Engineer: The target is a zinc finger SWIM domain protein from Candidatus Parvarchaeota, possibly just one domain of it: MEIKILEDKDLKKDEKLYIKGIRLTNSVKIDYKTQKHVSFLVQGDNELHNVMYFDEKPQDKKWQCDCKWYTLQDKLCSHIIAVNLAVKNGKLKID

The starting minibinder is: NKMTERQRERYFMFLFAKNKKKYKKYSEEEIKEMFVKELIEEVKDEFDLSEEEAEEIFDEFKKANQ

Backbone model:
């Protein structure tokens, strides 16, 4: 599948989250891939967070995270931003 | 191509975390029944499985988390 990254205007909407996303980008790893989704791990302050890309979901539900910011607010979090930047930069390898 | 048991567990925990807000409205017994049904349907759709195959994977998860 081809991963569709978010637009810069969406990634940069909240400057503080964007800056935090930049700082987390190097921690991003691919956990696994299936035919329908990709699972990523991102190192937060004290724990790993799981970000997922769902290829067959509507655009507003393709990127999801297990962190409280995302799950409680349905808003883009720094972890999703970090994964988008990691994919955009071409630094991810399948392990 | 097969998910490890650890990766599968992360997927189930992800689905639970994703629906946490919805679960606040319901009793514990309602949550157990609703979560199981939703999990089975999500697994069927995401992995193109039959209901029997999805239930088998779910039973393996339950066994691992006794």
């Amino acid at each position: 599948m081809e991963i569709k990254i978010l637009e810069d205007k969406d990634l940069k909407k909240d400057e503080k989250l964007y800056i935090k996303g930049i700082r987390l980008t190097n921690s991003v790893k691919i956990d696994y891939k299936t035919q329908k989704h990709v699972s990523f791990l991102v190192q937060g302050d004290n724990e790993l967070h799981n970000v997922m890309y769902f290829d067959e979901k509507p655009q507003d539900k393709k990127w999801q995270c297990d962190c409280k910011w995302y799950t409680l607010q349905d808003k883009l979090c720094s972890h999703i931003i970090a994964v988008n930047l990691a994919v955009k930069n071409g630094k991810l390898k399948i392990d | 191509n097969k998910m490890t048991e650890r990766q599968r567990e992360r997927y189930f925990m992800f689905l639970f975390a994703k629906n946490k807000k919805k679960y606040k409205k319901y009793s514990e017994e309602e949550i157990k029944e609703m979560f199981v049904k939703e999990l089975i349907e999500e697994v069927k759709d995401e992995f193109d499985l039959s209901e029997e195959e999805a239930e088998e994977i779910f039973d393996e998860f339950k066994k691992a988390n006794q």

Analyst: All the structures and binding changes here are computed predictions, not observations.

Engineer: The first mutant has binder changes Q7P and F14N. Q7 touches target Y32 and hydrogen-bonds to D31's backbone; F14 lies against target N50, M52, F54 and Q64 to D66. Is binding better or worse?

Analyst: Worse, the model predicts, with no reliable placement on the target. Proline may disrupt the first helix, and asparagine lacks the ring's broad nonpolar surface.

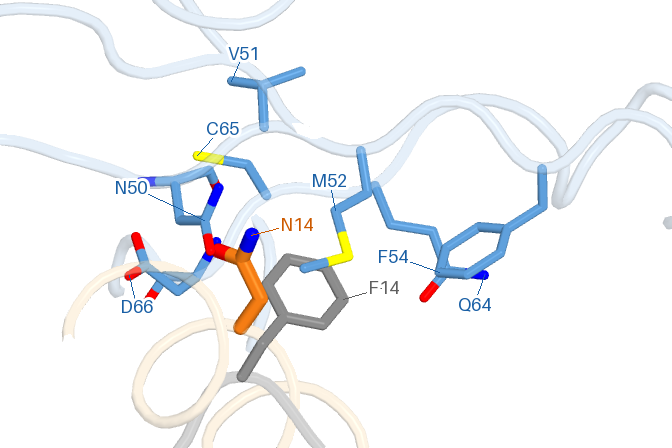
F14N overlaid on the earlier pose near target N50, M52 and F54, with the old side chain gray, the new orange and target residues blue. These views use one predicted model apiece and draw its polar contacts as dashes; a bond that most other predictions lack is treated as absent in the text.

Engineer: Say we make A17E and E46R. A17 touches target D66; E46 contacts target K36 and F54 and hydrogen-bonds to H37. Gain, loss or no real change?

Analyst: A predicted loss, with the pose uncertain. Either change could bring like charges together: glutamate near target D66, arginine near K36.

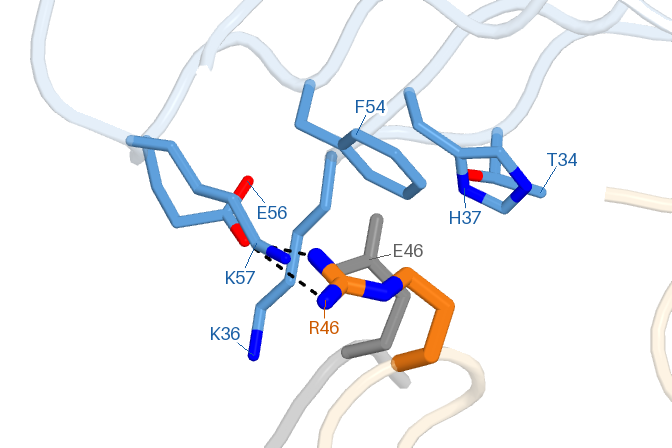
E46R beside target K36, H37 and F54.

Engineer: Does F14M with D48E strengthen or weaken the complex? Binder D48, in a loop, forms a salt bridge with target K36.

Analyst: It weakens it in the prediction, and no dependable pose emerges. Glutamate keeps the charge, so I suspect flexible methionine replaces the ring poorly, though the extra length at 48 could matter.

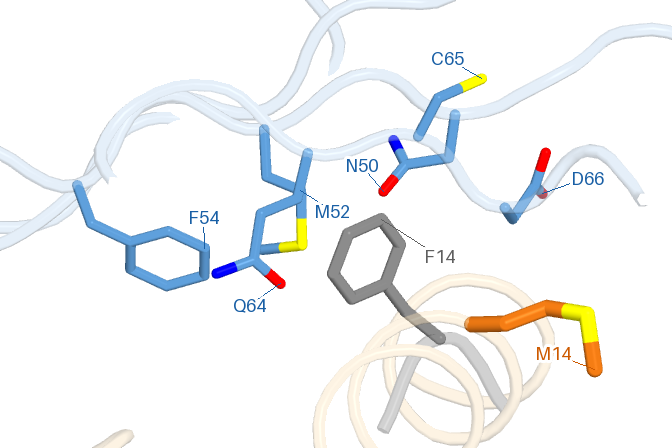
F14M among target N50, M52, F54 and D66.

Engineer: Is F14M with E46D, shortening the acid beside target H37, an improvement or a regression?

Analyst: A computed regression, again without a trustworthy pose. Aspartate may not reach H37, but F14M is common to both mutants and could explain both results.

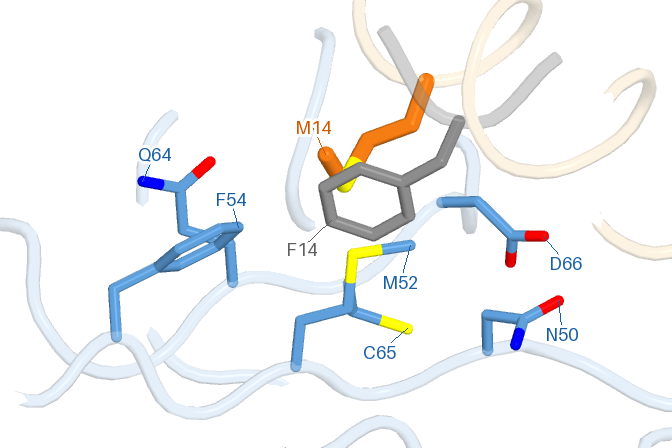
F14M facing target M52, F54 and Q64.

Engineer: What do F14L and E42K do to the interaction? Binder E42, on the second helix, has no steady target contact.

Analyst: They are expected to loosen it, leaving the placement unresolved. Leucine is hydrophobic but not flat, so shape may matter at 14. The charge reversal could contribute too.

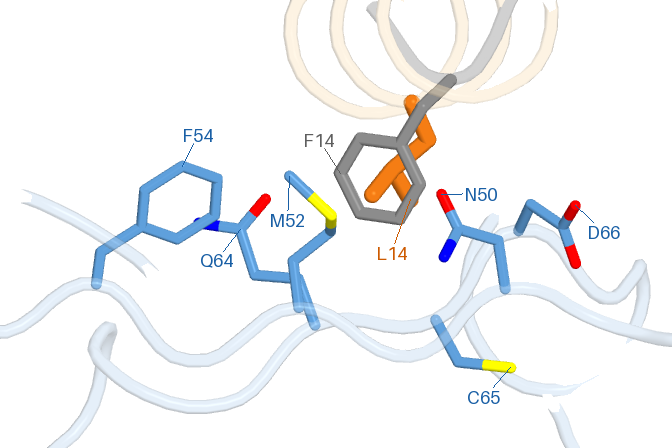
F14L near target N50, M52 and F54.

Engineer: True or false: F14R with F47I makes a weaker binder. F47 rests against target T34 and H37.

Analyst: True, as modelled, and there is no convincing pose. Both aromatic contacts go at once, and arginine probably suits the surface around target M52 poorly.

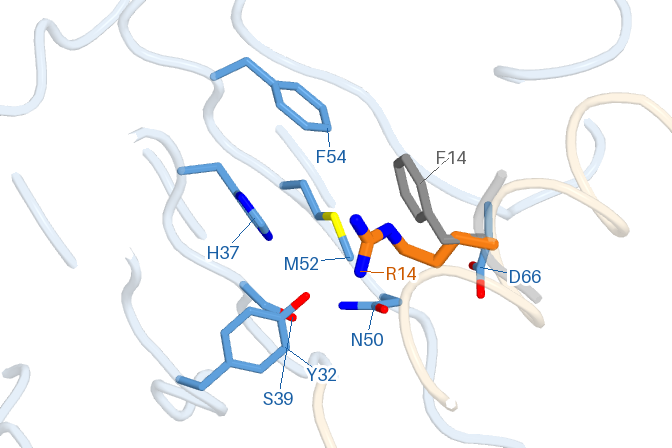
F14R overlaid on the earlier pose near target N50, M52 and F54.

Engineer: Next come Q7Y, beside target D31 and Y32, and E46Q, beside K36, H37 and F54. Better or worse?

Analyst: Far better, the model predicts, making this the running best. Y7 touches Y32 but loses the bond to D31. Q46 keeps the H37 hydrogen bond and F54 contact, while binder Y11 gains F54 and F14 loses it. A neutral amide may be easier than a charge to bury beside F54, though the two changes aren't separated.

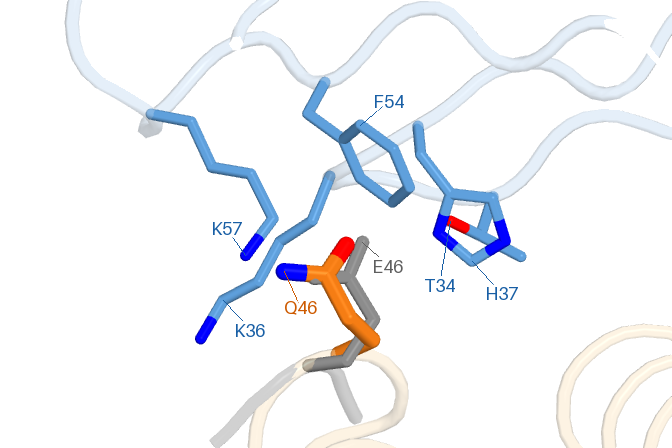
E46Q beside target K36, H37 and F54.

Engineer: Say we add R10K and F14L to that. R10 forms a salt bridge with target D31 and touches Y32; F14 still covers M52 and its neighbours. Gain or loss?

Analyst: A large predicted loss, with no reliable pose. Lysine keeps the charge but lacks arginine's flat, branched tip, which may matter on top of losing the ring.

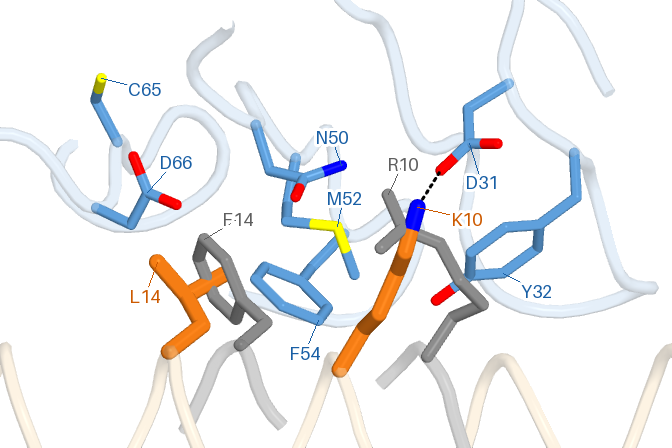
R10K and F14L with target D31, Y32, M52 and F54.

Engineer: Do F14Q and K22R strengthen or weaken the complex? Binder K22 only grazes target T71 and L72.

Analyst: They weaken it greatly in the model, and the placement is unclear. K22R is a conservative change at the edge, so polar glutamine at 14 is the likelier cause.

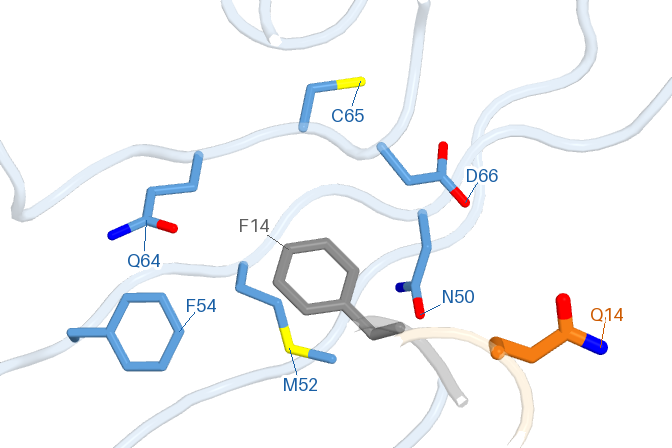
F14Q overlaid on the earlier pose near target N50, M52 and F54.

Engineer: Y7Q restores the original residue beside target Y32, and Y11F changes a ring touching target M52 and F54. Improvement or regression?

Analyst: A predicted improvement, and the new running best, with Q46 retained. Q7 still touches Y32, F11 contacts H37 as well as M52 and F54, and binder R6 gains a salt bridge and hydrogen bond to D31. Dropping the hydroxyl plausibly suits this largely nonpolar patch, although the reversion may contribute. Tyrosine at 7 appears dispensable.

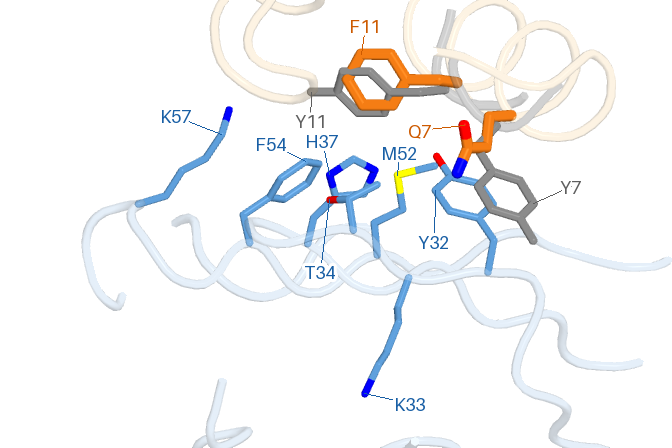
Y11F and Y7Q near target Y32, H37, M52 and F54.

Engineer: What do F14N and Q46H do? F14 sits on the target's M52 patch, and Q46 hydrogen-bonds to H37 and touches F54.

Analyst: They loosen the predicted interaction sharply, leaving no credible pose. Asparagine again removes the ring, and histidine may not reproduce glutamine's hydrogen bond geometry.

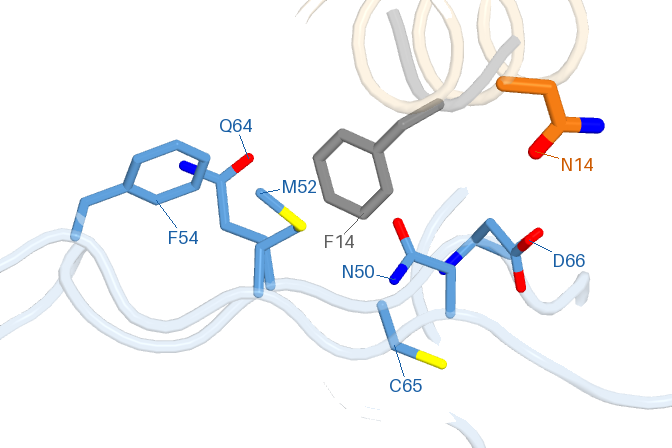
F14N facing target N50, M52 and F54.

Engineer: True or false: R6P with K21E weakens binding. R6 bonds to target D31, and K21 touches target T71 and L72.

Analyst: True, according to the prediction. P6 makes no steady target contact, and E21 retains only L72. The lost salt bridge, proline in a helix, or an acid near target D66 could each be responsible.

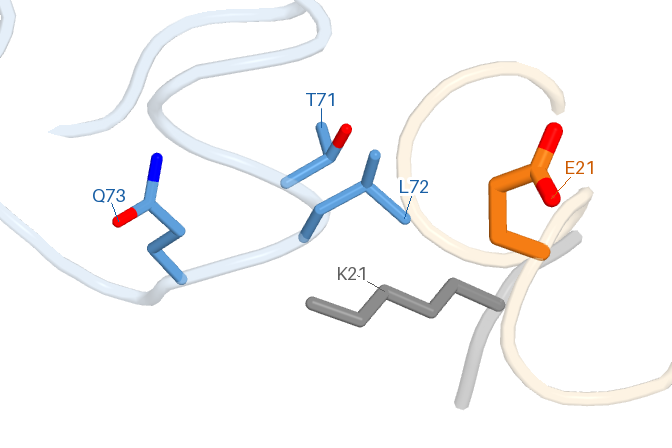
K21E beside target T71, L72 and Q73.

Engineer: N19L and K32L change residues on the binder's first and second helices, neither in steady contact with the target. Better or worse?

Analyst: Better, the model suggests, so both join the running best. Neither leucine makes steady target contact, but binder K18 and K21 regain D66, K21 also regains C67, and R6 loses its hydrogen bond to D31's backbone. Leucine may stabilize the helices, though the contacts don't establish why this helps.

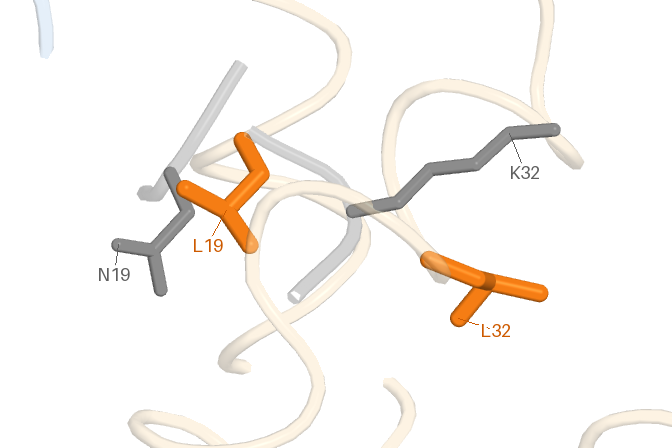
N19L and K32L, with no target residue close enough to draw.

Engineer: Say we make K18R and K21I. K18 hydrogen-bonds to target Q64 and touches D66; K21 hydrogen-bonds to D66's backbone and touches C67 and K68. Gain or loss?

Analyst: No real change is predicted, so neither is kept. R18 adds hydrogen bonds to target T71 and C65's backbone and touches Y70. I21 loses the D66 bond and lies against K68, T71 and L72. The effects might cancel, or both might be small.

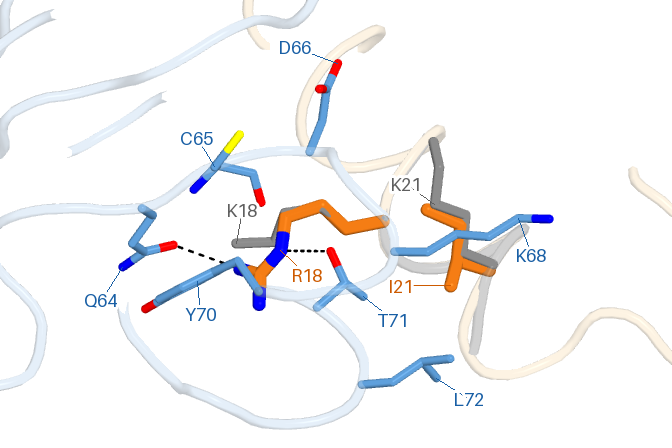
K18R and K21I near target Q64, D66, K68, T71 and L72.

Engineer: Does K18R, beside target Q64 and D66, strengthen or weaken the complex when paired with I31L? Binder I31 has no steady target contact.

Analyst: It does neither in the model, and the running best stands. R18 again reaches T71 and Y70, while L31 stays off the interface. Arginine's extra contacts apparently add little, even with K21 intact.

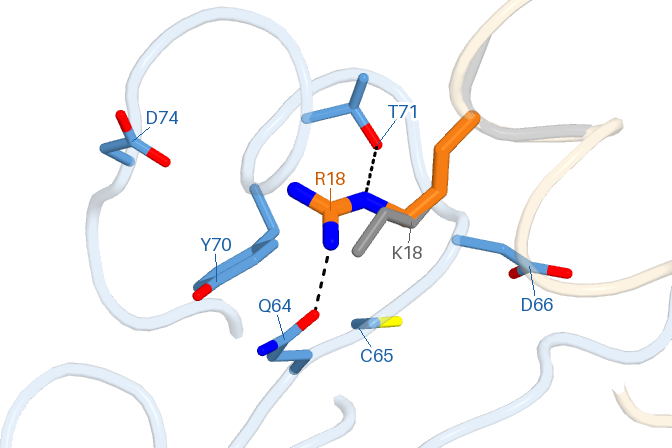
K18R near target Q64, D66, Y70 and T71.

Engineer: Is I31L with F11K an improvement or a regression? F11 lies against target H37, M52 and F54.

Analyst: A large computed regression, with no dependable pose. I31L seemed tolerated before, so the likely cause is a charge replacing the ring on this nonpolar patch.

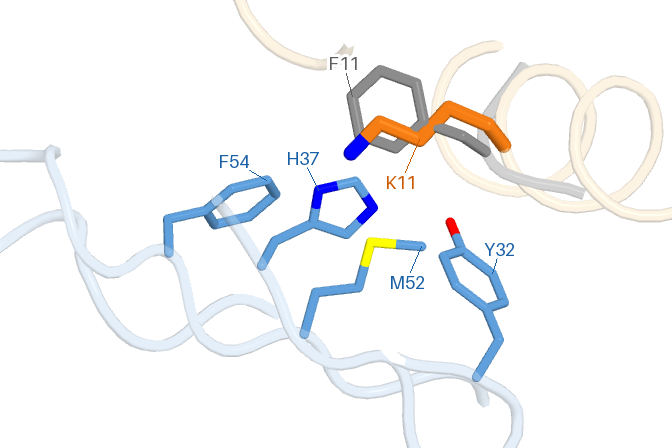
F11K overlaid on the earlier pose near target H37, M52 and F54.

Engineer: Which design is best overall?

Analyst: The one carrying Y11F, N19L, K32L and E46Q. It has a confidently modelled interface and is predicted to bind far better than the start. Its sequence is: NKMTERQRERFFMFLFAKLKKKYKKYSEEEILEMFVKELIEEVKDQFDLSEEEAEEIFDEFKKANQ

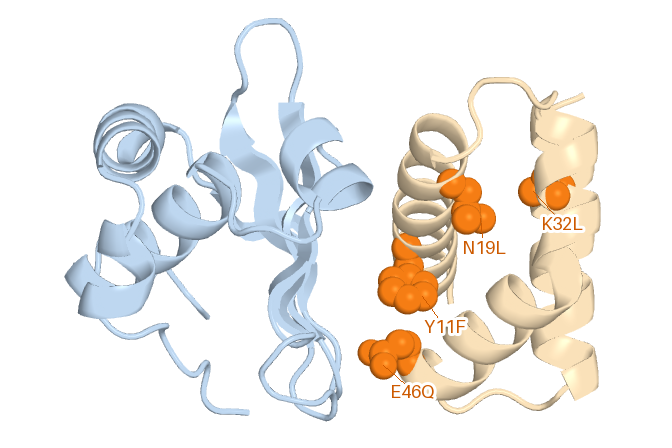
The final complex, with the target pale blue, the binder pale orange and the side chains that differ from the start as orange spheres.

Engineer: What does this target want from a binder?

Analyst: The predictions favor phenylalanines at binder positions 11 and 14, covering target M52 and F54. Every mutant that replaces F14 fares worse, although each carries a second change. On the second helix they favor neutral glutamine at 46, hydrogen-bonded to target H37, with F47 against T34 and H37.

Around that centre, the best model pairs binder R10 with target D31, binder D45 and D48 with target K36, and binder E42 with target K57. Binder K18 and K21 hydrogen-bond to target Q64 and D66, an edge that seems to tolerate some substitution. Away from the interface, leucines at 19 and 32 are favored as a pair.

The predictions argue against small, flexible or charged replacements for the central rings and, less firmly, against prolines in the first helix or charges that repel nearby target residues.